Designing a small helical binder for a Kocuria sulfatase domain

The target was the alkyl sulfatase C-terminal domain-containing protein from Kocuria turfanensis, possibly just one domain of it.

Target sequence: MLAQLTPDQLFDALAVRVDGPRCWHEHLVLELDLTDTGARYRLELRNGVLTHTVAAPGARADAVLHLPAAALPRIAGTVADPAALTAAGVVVDGDVGAVGRLLAALEAPDPGFAIVTP

Starting binder: DDEVFDEFEEMIEEIGKKMDPKEYKKLKKKFRILKKKLKKYPELEEDFVKLMKVLRKIFKKNPNAFEKIAKKLNKTIKKYLKYLEKIEEEEEQ

Backbone model:
Amino acid sequence: MLAQLTPDQLFDALAVRVDGPRCWHEHLVLELDLTDTGARYRLELRNGVLTHTVAAPGARADAVLHLPAAALPRIAGTVADPAALTAAGVVVDGDVGAVGRLLAALEAPDPGFAIVTP
Amino acid sequence: DDEVFDEFEEMIEEIGKKMDPKEYKKLKKKFRILKKKLKKYPELEEDFVKLMKVLRKIFKKNPNAFEKIAKKLNKTIKKYLKYLEKIEEEEEQ
Repeated sequence: MLAQLTPDQLFDALAVRVDGPRCWHEHLVLELDLTDTGARYRLELRNGVLTHTVAAPGARADAVLHLPAAALPRIAGTVADPAALTAAGVVVDGDVGAVGRLLAALEAPDPGFAIVTP
Repeated sequence: DDEVFDEFEEMIEEIGKKMDPKEYKKLKKKFRILKKKLKKYPELEEDFVKLMKVLRKIFKKNPNAFEKIAKKLNKTIKKYLKYLEKIEEEEEQ
């Protein structure tokens, strides 16, 4: 059974998976709206680095993803396929292409790479 | 500013205690070269620092993952150096 990760840990895991050569010229801002908890996060890909913060009210994003918190691990498991997010119940407002470009920048998950809470 | 890179060097040294000495020397040398080159590109330096902070956070919470962190560090530094080489070539034209 996989350990449950907090959103912060999941986003750090995504950051480790970014492959700079795929995305050096990308500057993408995605907002994640956790529809069941009300939490909102801002993910920014710039210079081959993915960072995250709590989303500021009124901040601009290329796309907004609406999903229940339970679907967050689905984003971490998806490889370059925005259609899989739609099938998992993620609703995308805005530039779907930006979502695809972010997912395309990620290496496959490494099951042996331990991002584990103590 | 140099304080943040000192923290990264400290992490690399701690990982290095558990690494093959030849691999540690290569990692340390590449990091030093990258640190020097990044000073010409402040925005890229800023984003690299953010990535290094993520790796440091992961290492502090799970030091037993040092082999995978070392591998990610090597790969990341190599890719940044290649990218900077490309940028430098474009500037010379």

The structures and binding changes described here were all computed, not measured in the lab.

The first step, L51V + V54K in the binder's third helix, made predicted affinity fall sharply. L51 had rested on the target's V49, and V54 on its D12. The model could not place the variant reliably, so no new contacts explained the loss, and the starting design remained the parent.

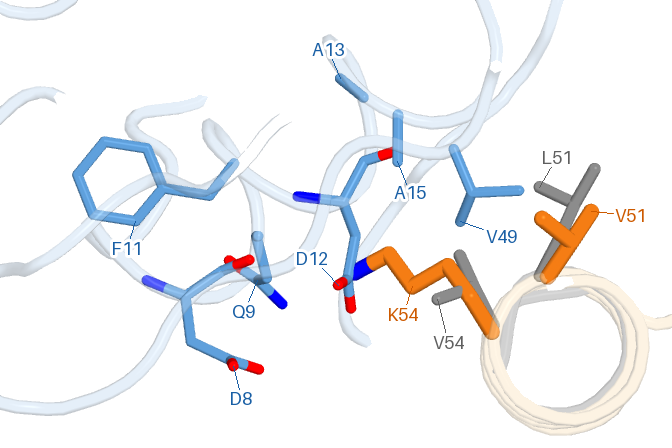
L51V + V54K laid onto the parent's pose near target D12 and V49, with old side chains gray, new ones orange and target residues blue. Each close-up shows one of several predicted models, with close polar atoms joined by dashes; some don't hold up in repeat predictions, and the text doesn't count them.

With I69L + K72G + Y83F, in the fourth helix, the binder was far less likely to bind, by the model. K72 had hydrogen-bonded to the backbone of target V16 and V18, which glycine has no side chain to reach. Residue 69 moved from target F113 to I115, F83 stayed on target W24, and the whole binder shifted.

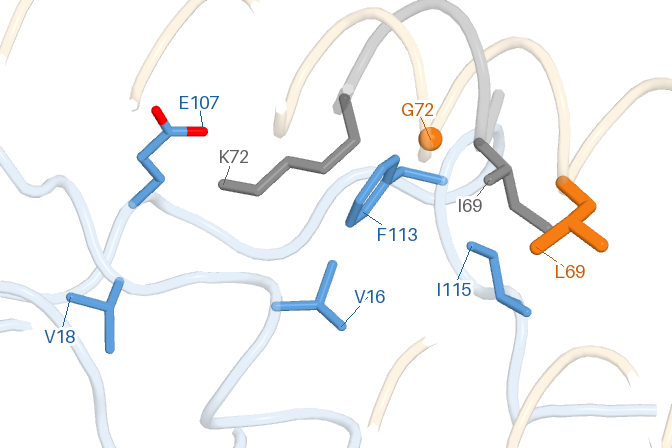
I69L and K72G near target V16, V18, F113 and I115.

D47E + L51R was computed to be very unfavorable. D47 had made a salt bridge to target R46 and a hydrogen bond to N47. The variant had no dependable pose, but lengthening that acid or placing a charge against the target's hydrophobic V49 could each have been costly.

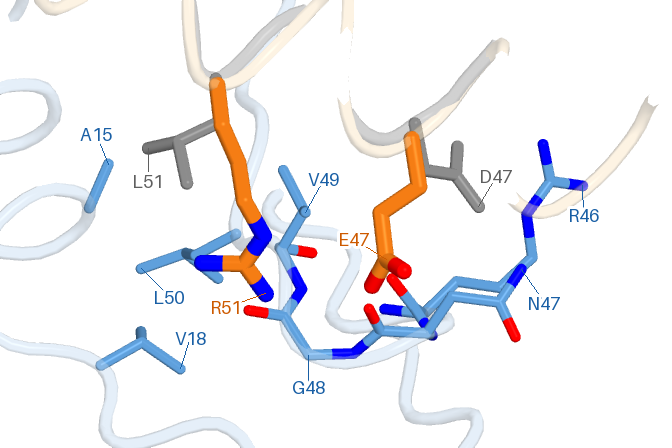
D47E + L51R laid onto the parent's pose near target R46, N47 and V49.

Predicted affinity rose with K72Q + Y83E, which became the parent. Glutamine kept the hydrogen bond to the target's V18 backbone without lysine's charge, and E83 lay against target W24 as tyrosine had. Elsewhere, binder L44, I58 and A65 gained packing, so the benefit may have come from better overall seating.

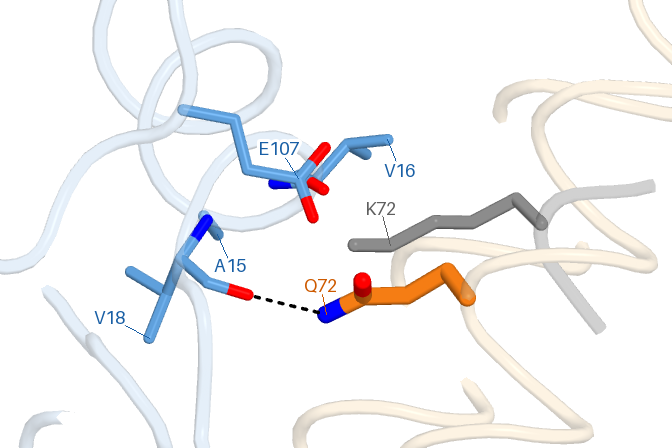
K72Q beside target V16 and V18.

K57R + K79R + E83R was predicted to diminish binding greatly. R79 gained salt bridges to target D19 and E107 but left W24, while R57 kept the bridge to target D12 and lost the one to D8. R83 still touched W24, though binder L44 no longer did. The new charge pairs apparently could not make up for what was lost.

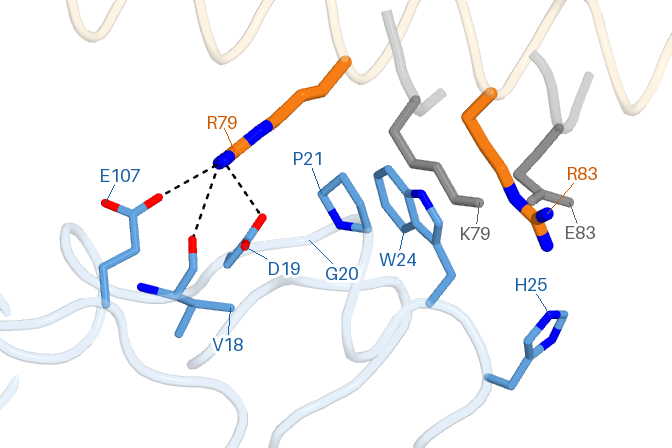
K79R and E83R near target D19, P21, W24 and E107.

Next came E46D + D47Q, and predicted affinity fell. Binder residue 46 had hardly touched the target, so the likelier cause was at 47. There the neutral glutamine exchanged aspartate's salt bridge and its contacts with target N47 and V49 for a hydrogen bond to the R46 backbone.

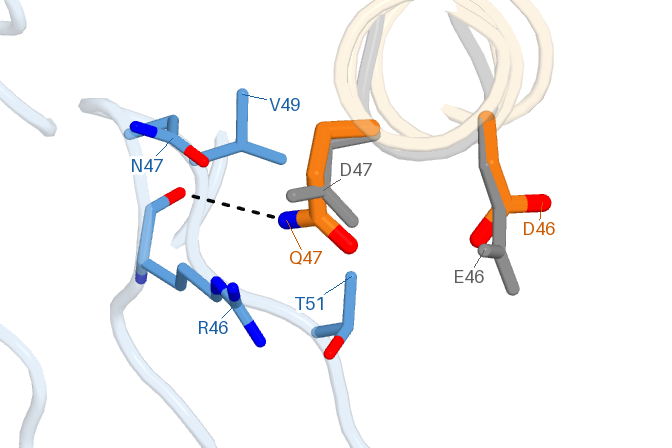
E46D + D47Q near target R46, N47 and V49.

D47E + Q72S brought a steep drop in predicted affinity. Although it kept the charge, E47 merely leaned on target R46 without a salt bridge, suggesting that length mattered too. The short S72 lost the hydrogen bond to the target's V18 backbone, so both helices gave up a polar anchor.

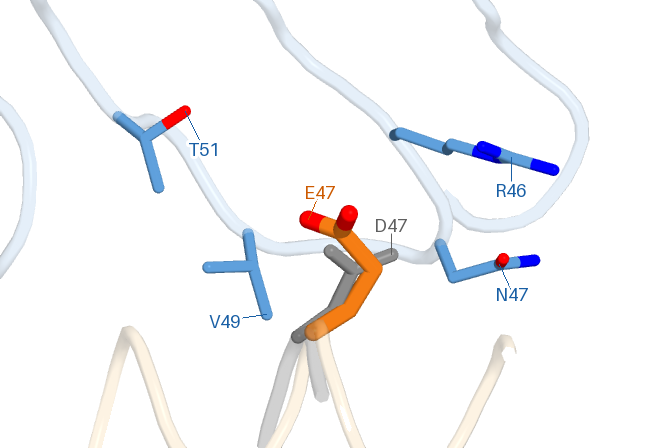
D47E beside target R46 and N47.

The model judged V54S + K79E unfavorable. Serine added a hydrogen bond to target D12, and E79 touched target P21 and W24 as lysine had. The contacts did not explain the loss well, though a smaller, polar residue at 54 and an acid near the target's acidic D19 were both possible costs.

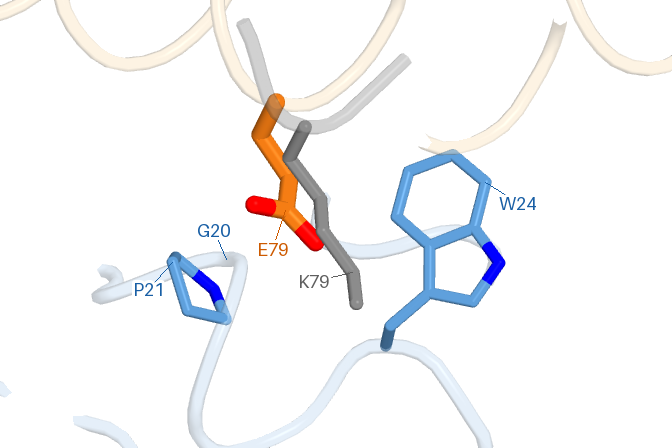
K79E against target G20, P21 and W24.

L44R + L51F left the binder much less likely to bind, by the model. R44 kept target W24 but lost N47, and F51, despite its size, only grazed target V49. The binder shifted and D47 lost its salt bridge, suggesting that this region had little room for larger side chains.

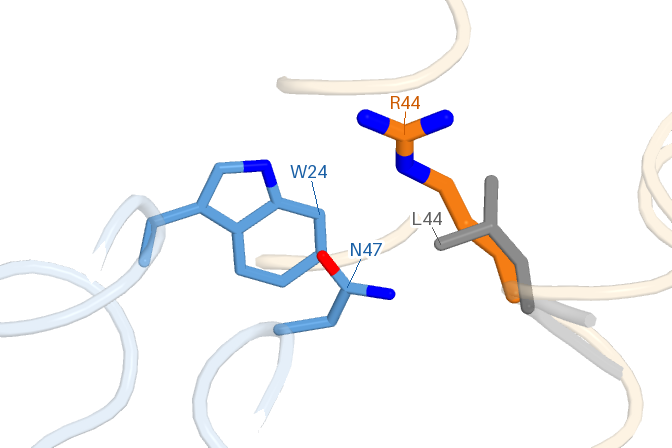
L44R near target W24 and N47.

For D47M + K68N + Q72I, predicted affinity fell a long way. The binder took a different pose, with M47 spread over target P21, W24 and V49, and I72 against target V16, F113 and I115. This hydrophobic packing came at the expense of the salt bridges from 47 and 68 and the backbone hydrogen bond from 72.

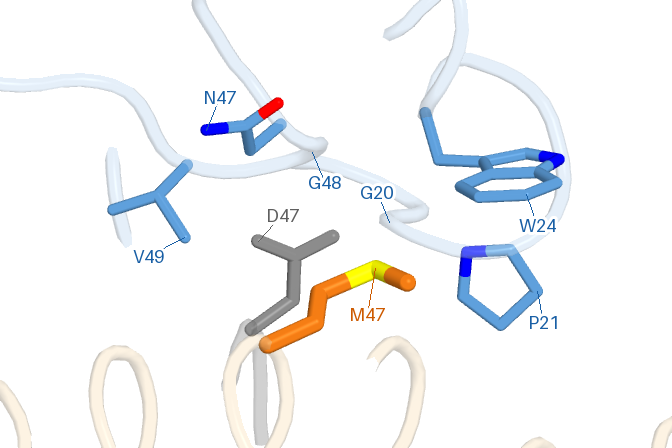
D47M near target P21, W24 and V49, with the old binder laid onto the new pose.

I58V + K79M was predicted to boost binding and was carried forward. Methionine kept lysine's contacts with target P21 and W24 and added G20, and an uncharged, flexible chain plausibly suited that nonpolar patch. The smaller V58 kept target I115 but lost V16 and V116. The contacts pointed toward M79, although neither substitution was tested alone.

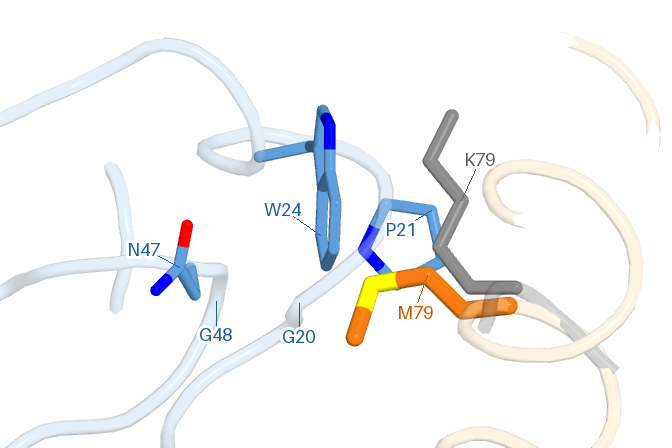
K79M against target G20, P21 and W24.

K57R + K68Y left predicted affinity essentially unchanged, and the parent stayed. Tyrosine replaced a salt bridge to target E107 with a hydrogen bond and extended the packing from F113 to V16 and D110. Meanwhile R57 gave up target D8 and Q72 lost its bond to target V18, so gains and losses may have canceled.

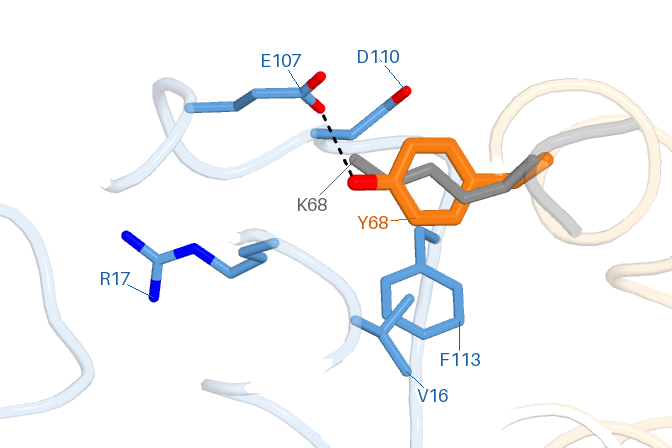
K68Y among target V16, E107, D110 and F113.

K68N + E83S was computed to be strongly unfavorable. Asparagine hydrogen-bonded to the target's G112 backbone and still touched F113, but no longer reached E107. S83 kept both the packing and the hydrogen bond that E83 had with target W24, which made the shortening at 68 the more visible loss.

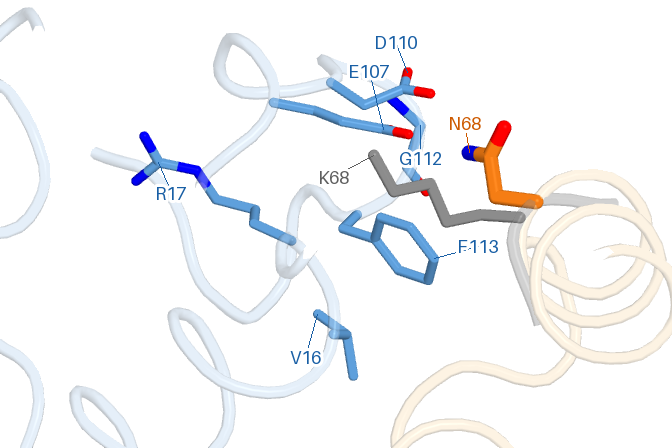
K68N near target E107, G112 and F113.

Predicted affinity plunged with L44D + M79Q, and the model found no convincing arrangement for the complex. Both original side chains had lain against target W24. Making them polar probably removed useful hydrophobic cover from its ring.

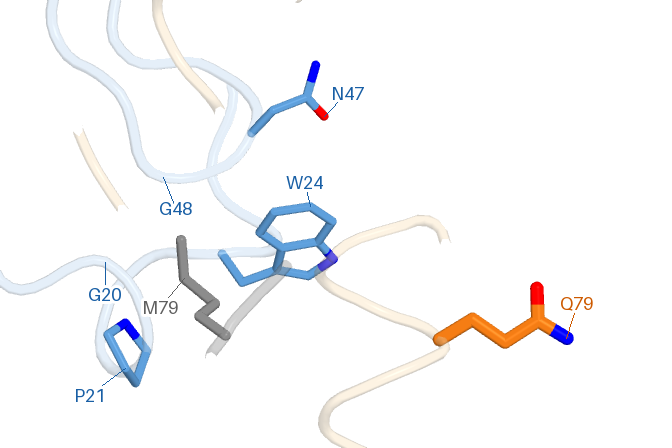
M79Q laid onto the parent's pose near target G20, P21 and W24.

V54I + K57R + K68Y raised predicted affinity and became the parent. R57 and Y68 made the same contacts as in the earlier neutral pair, so the difference pointed to V54I, at least in their company. Isoleucine's extra carbon let it reach target A15 as well as D12. Binder V58 also settled onto target D12 and V16, and K71 gained a salt bridge to target E107.

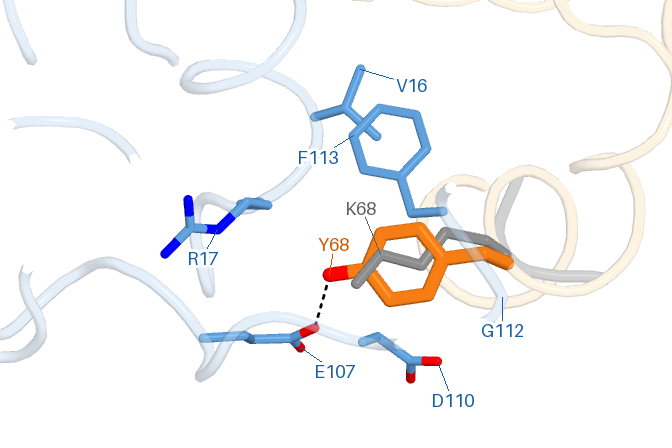
K68Y beside target V16, E107, D110 and F113.

L55V + Y80F made little difference to predicted binding and was not kept. V55 nearly lost touch with target V16. F80 stayed on target W24 and V49 but lacked tyrosine's hydrogen bond to the N47 backbone, suggesting that the ring mattered more than the hydroxyl.

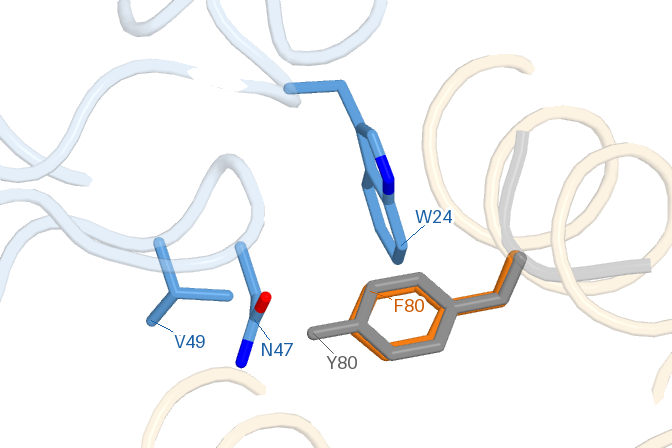
Y80F near target W24, N47 and V49.

E43D + E83Q was also computed to be neutral, leaving the parent in place. Either acid at 43 only brushed target N47. Q83 packed and hydrogen-bonded with target W24 just as glutamate had, so the negative charge there seemed dispensable.

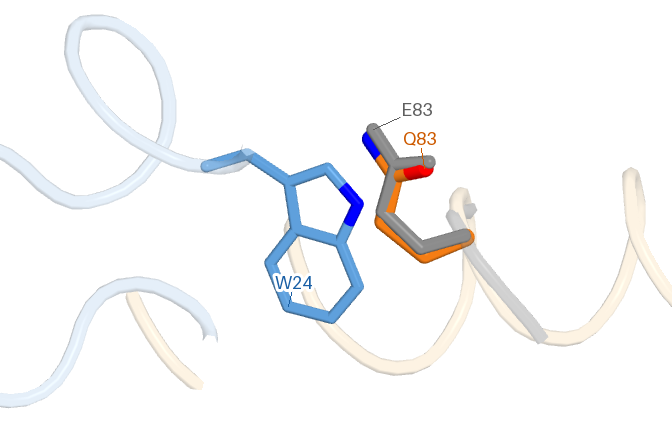
E83Q beside target W24.

L44A + Y68R was predicted to diminish binding. Alanine lost target W24 and scarcely reached N47. Arginine formed a salt bridge to target E107, but binder K71 lost its own, and tyrosine's packing on target D110 and F113 disappeared. Both changes gave up packing, which probably outweighed the new charge pairs.

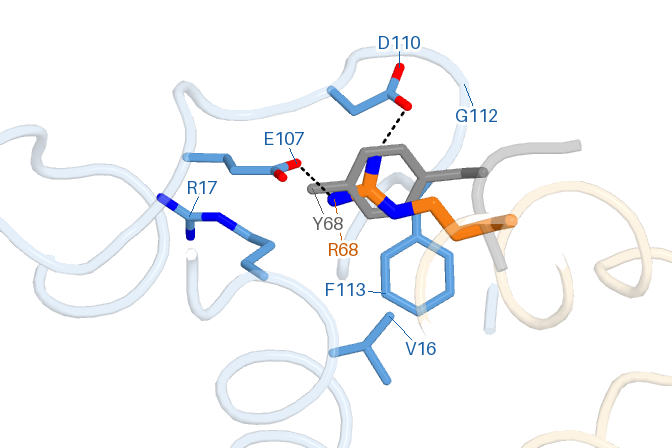
Y68R near target V16, E107, D110 and F113.

The best design overall was therefore the starting binder with V54I + K57R + I58V + K68Y + K72Q + K79M + Y83E. It had a confidently modelled interface and was far more likely to bind than the start, by the model.

Final binder: DDEVFDEFEEMIEEIGKKMDPKEYKKLKKKFRILKKKLKKYPELEEDFVKLMKILRRVFKKNPNAFEYIAKQLNKTIKMYLKELEKIEEEEEQ

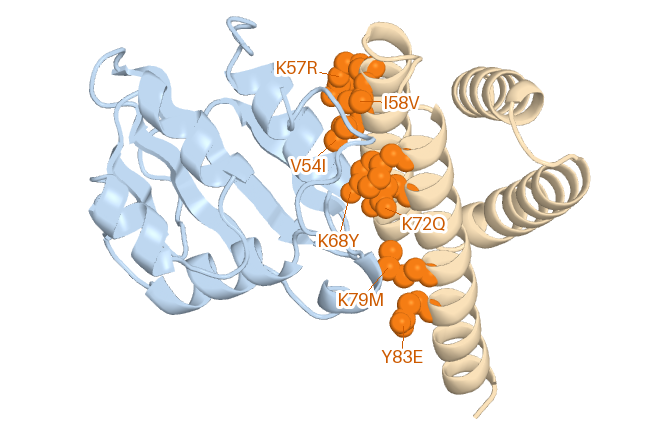
The final complex, with the target pale blue, the binder pale orange and the substituted side chains as orange spheres.

For this target, the predictions favored nonpolar packing from two helices, held by a few well-placed polar contacts. Target W24 and its neighbors were best covered by binder L44, M79 and an aromatic ring at 80, with glutamate or glutamine at 83. Leucine at 51 suited target V49, and isoleucine at 54 suited the helix carrying target D12 and A15. Tyrosine at 68 spanned target V16, E107 and F113, though lysine appeared comparable. The favored polar anchors were D47 for target R46 and N47, Q72 for the backbone at target V16 and V18, and basic residues at 57, 71 and 75 facing the target's acids.

The predictions argued against replacing L44, D47 or L51, putting polar residues at 54, or using short side chains at 68 and 72, although all of these were tested alongside other substitutions. They also gave little reason to trade existing packing for extra salt bridges.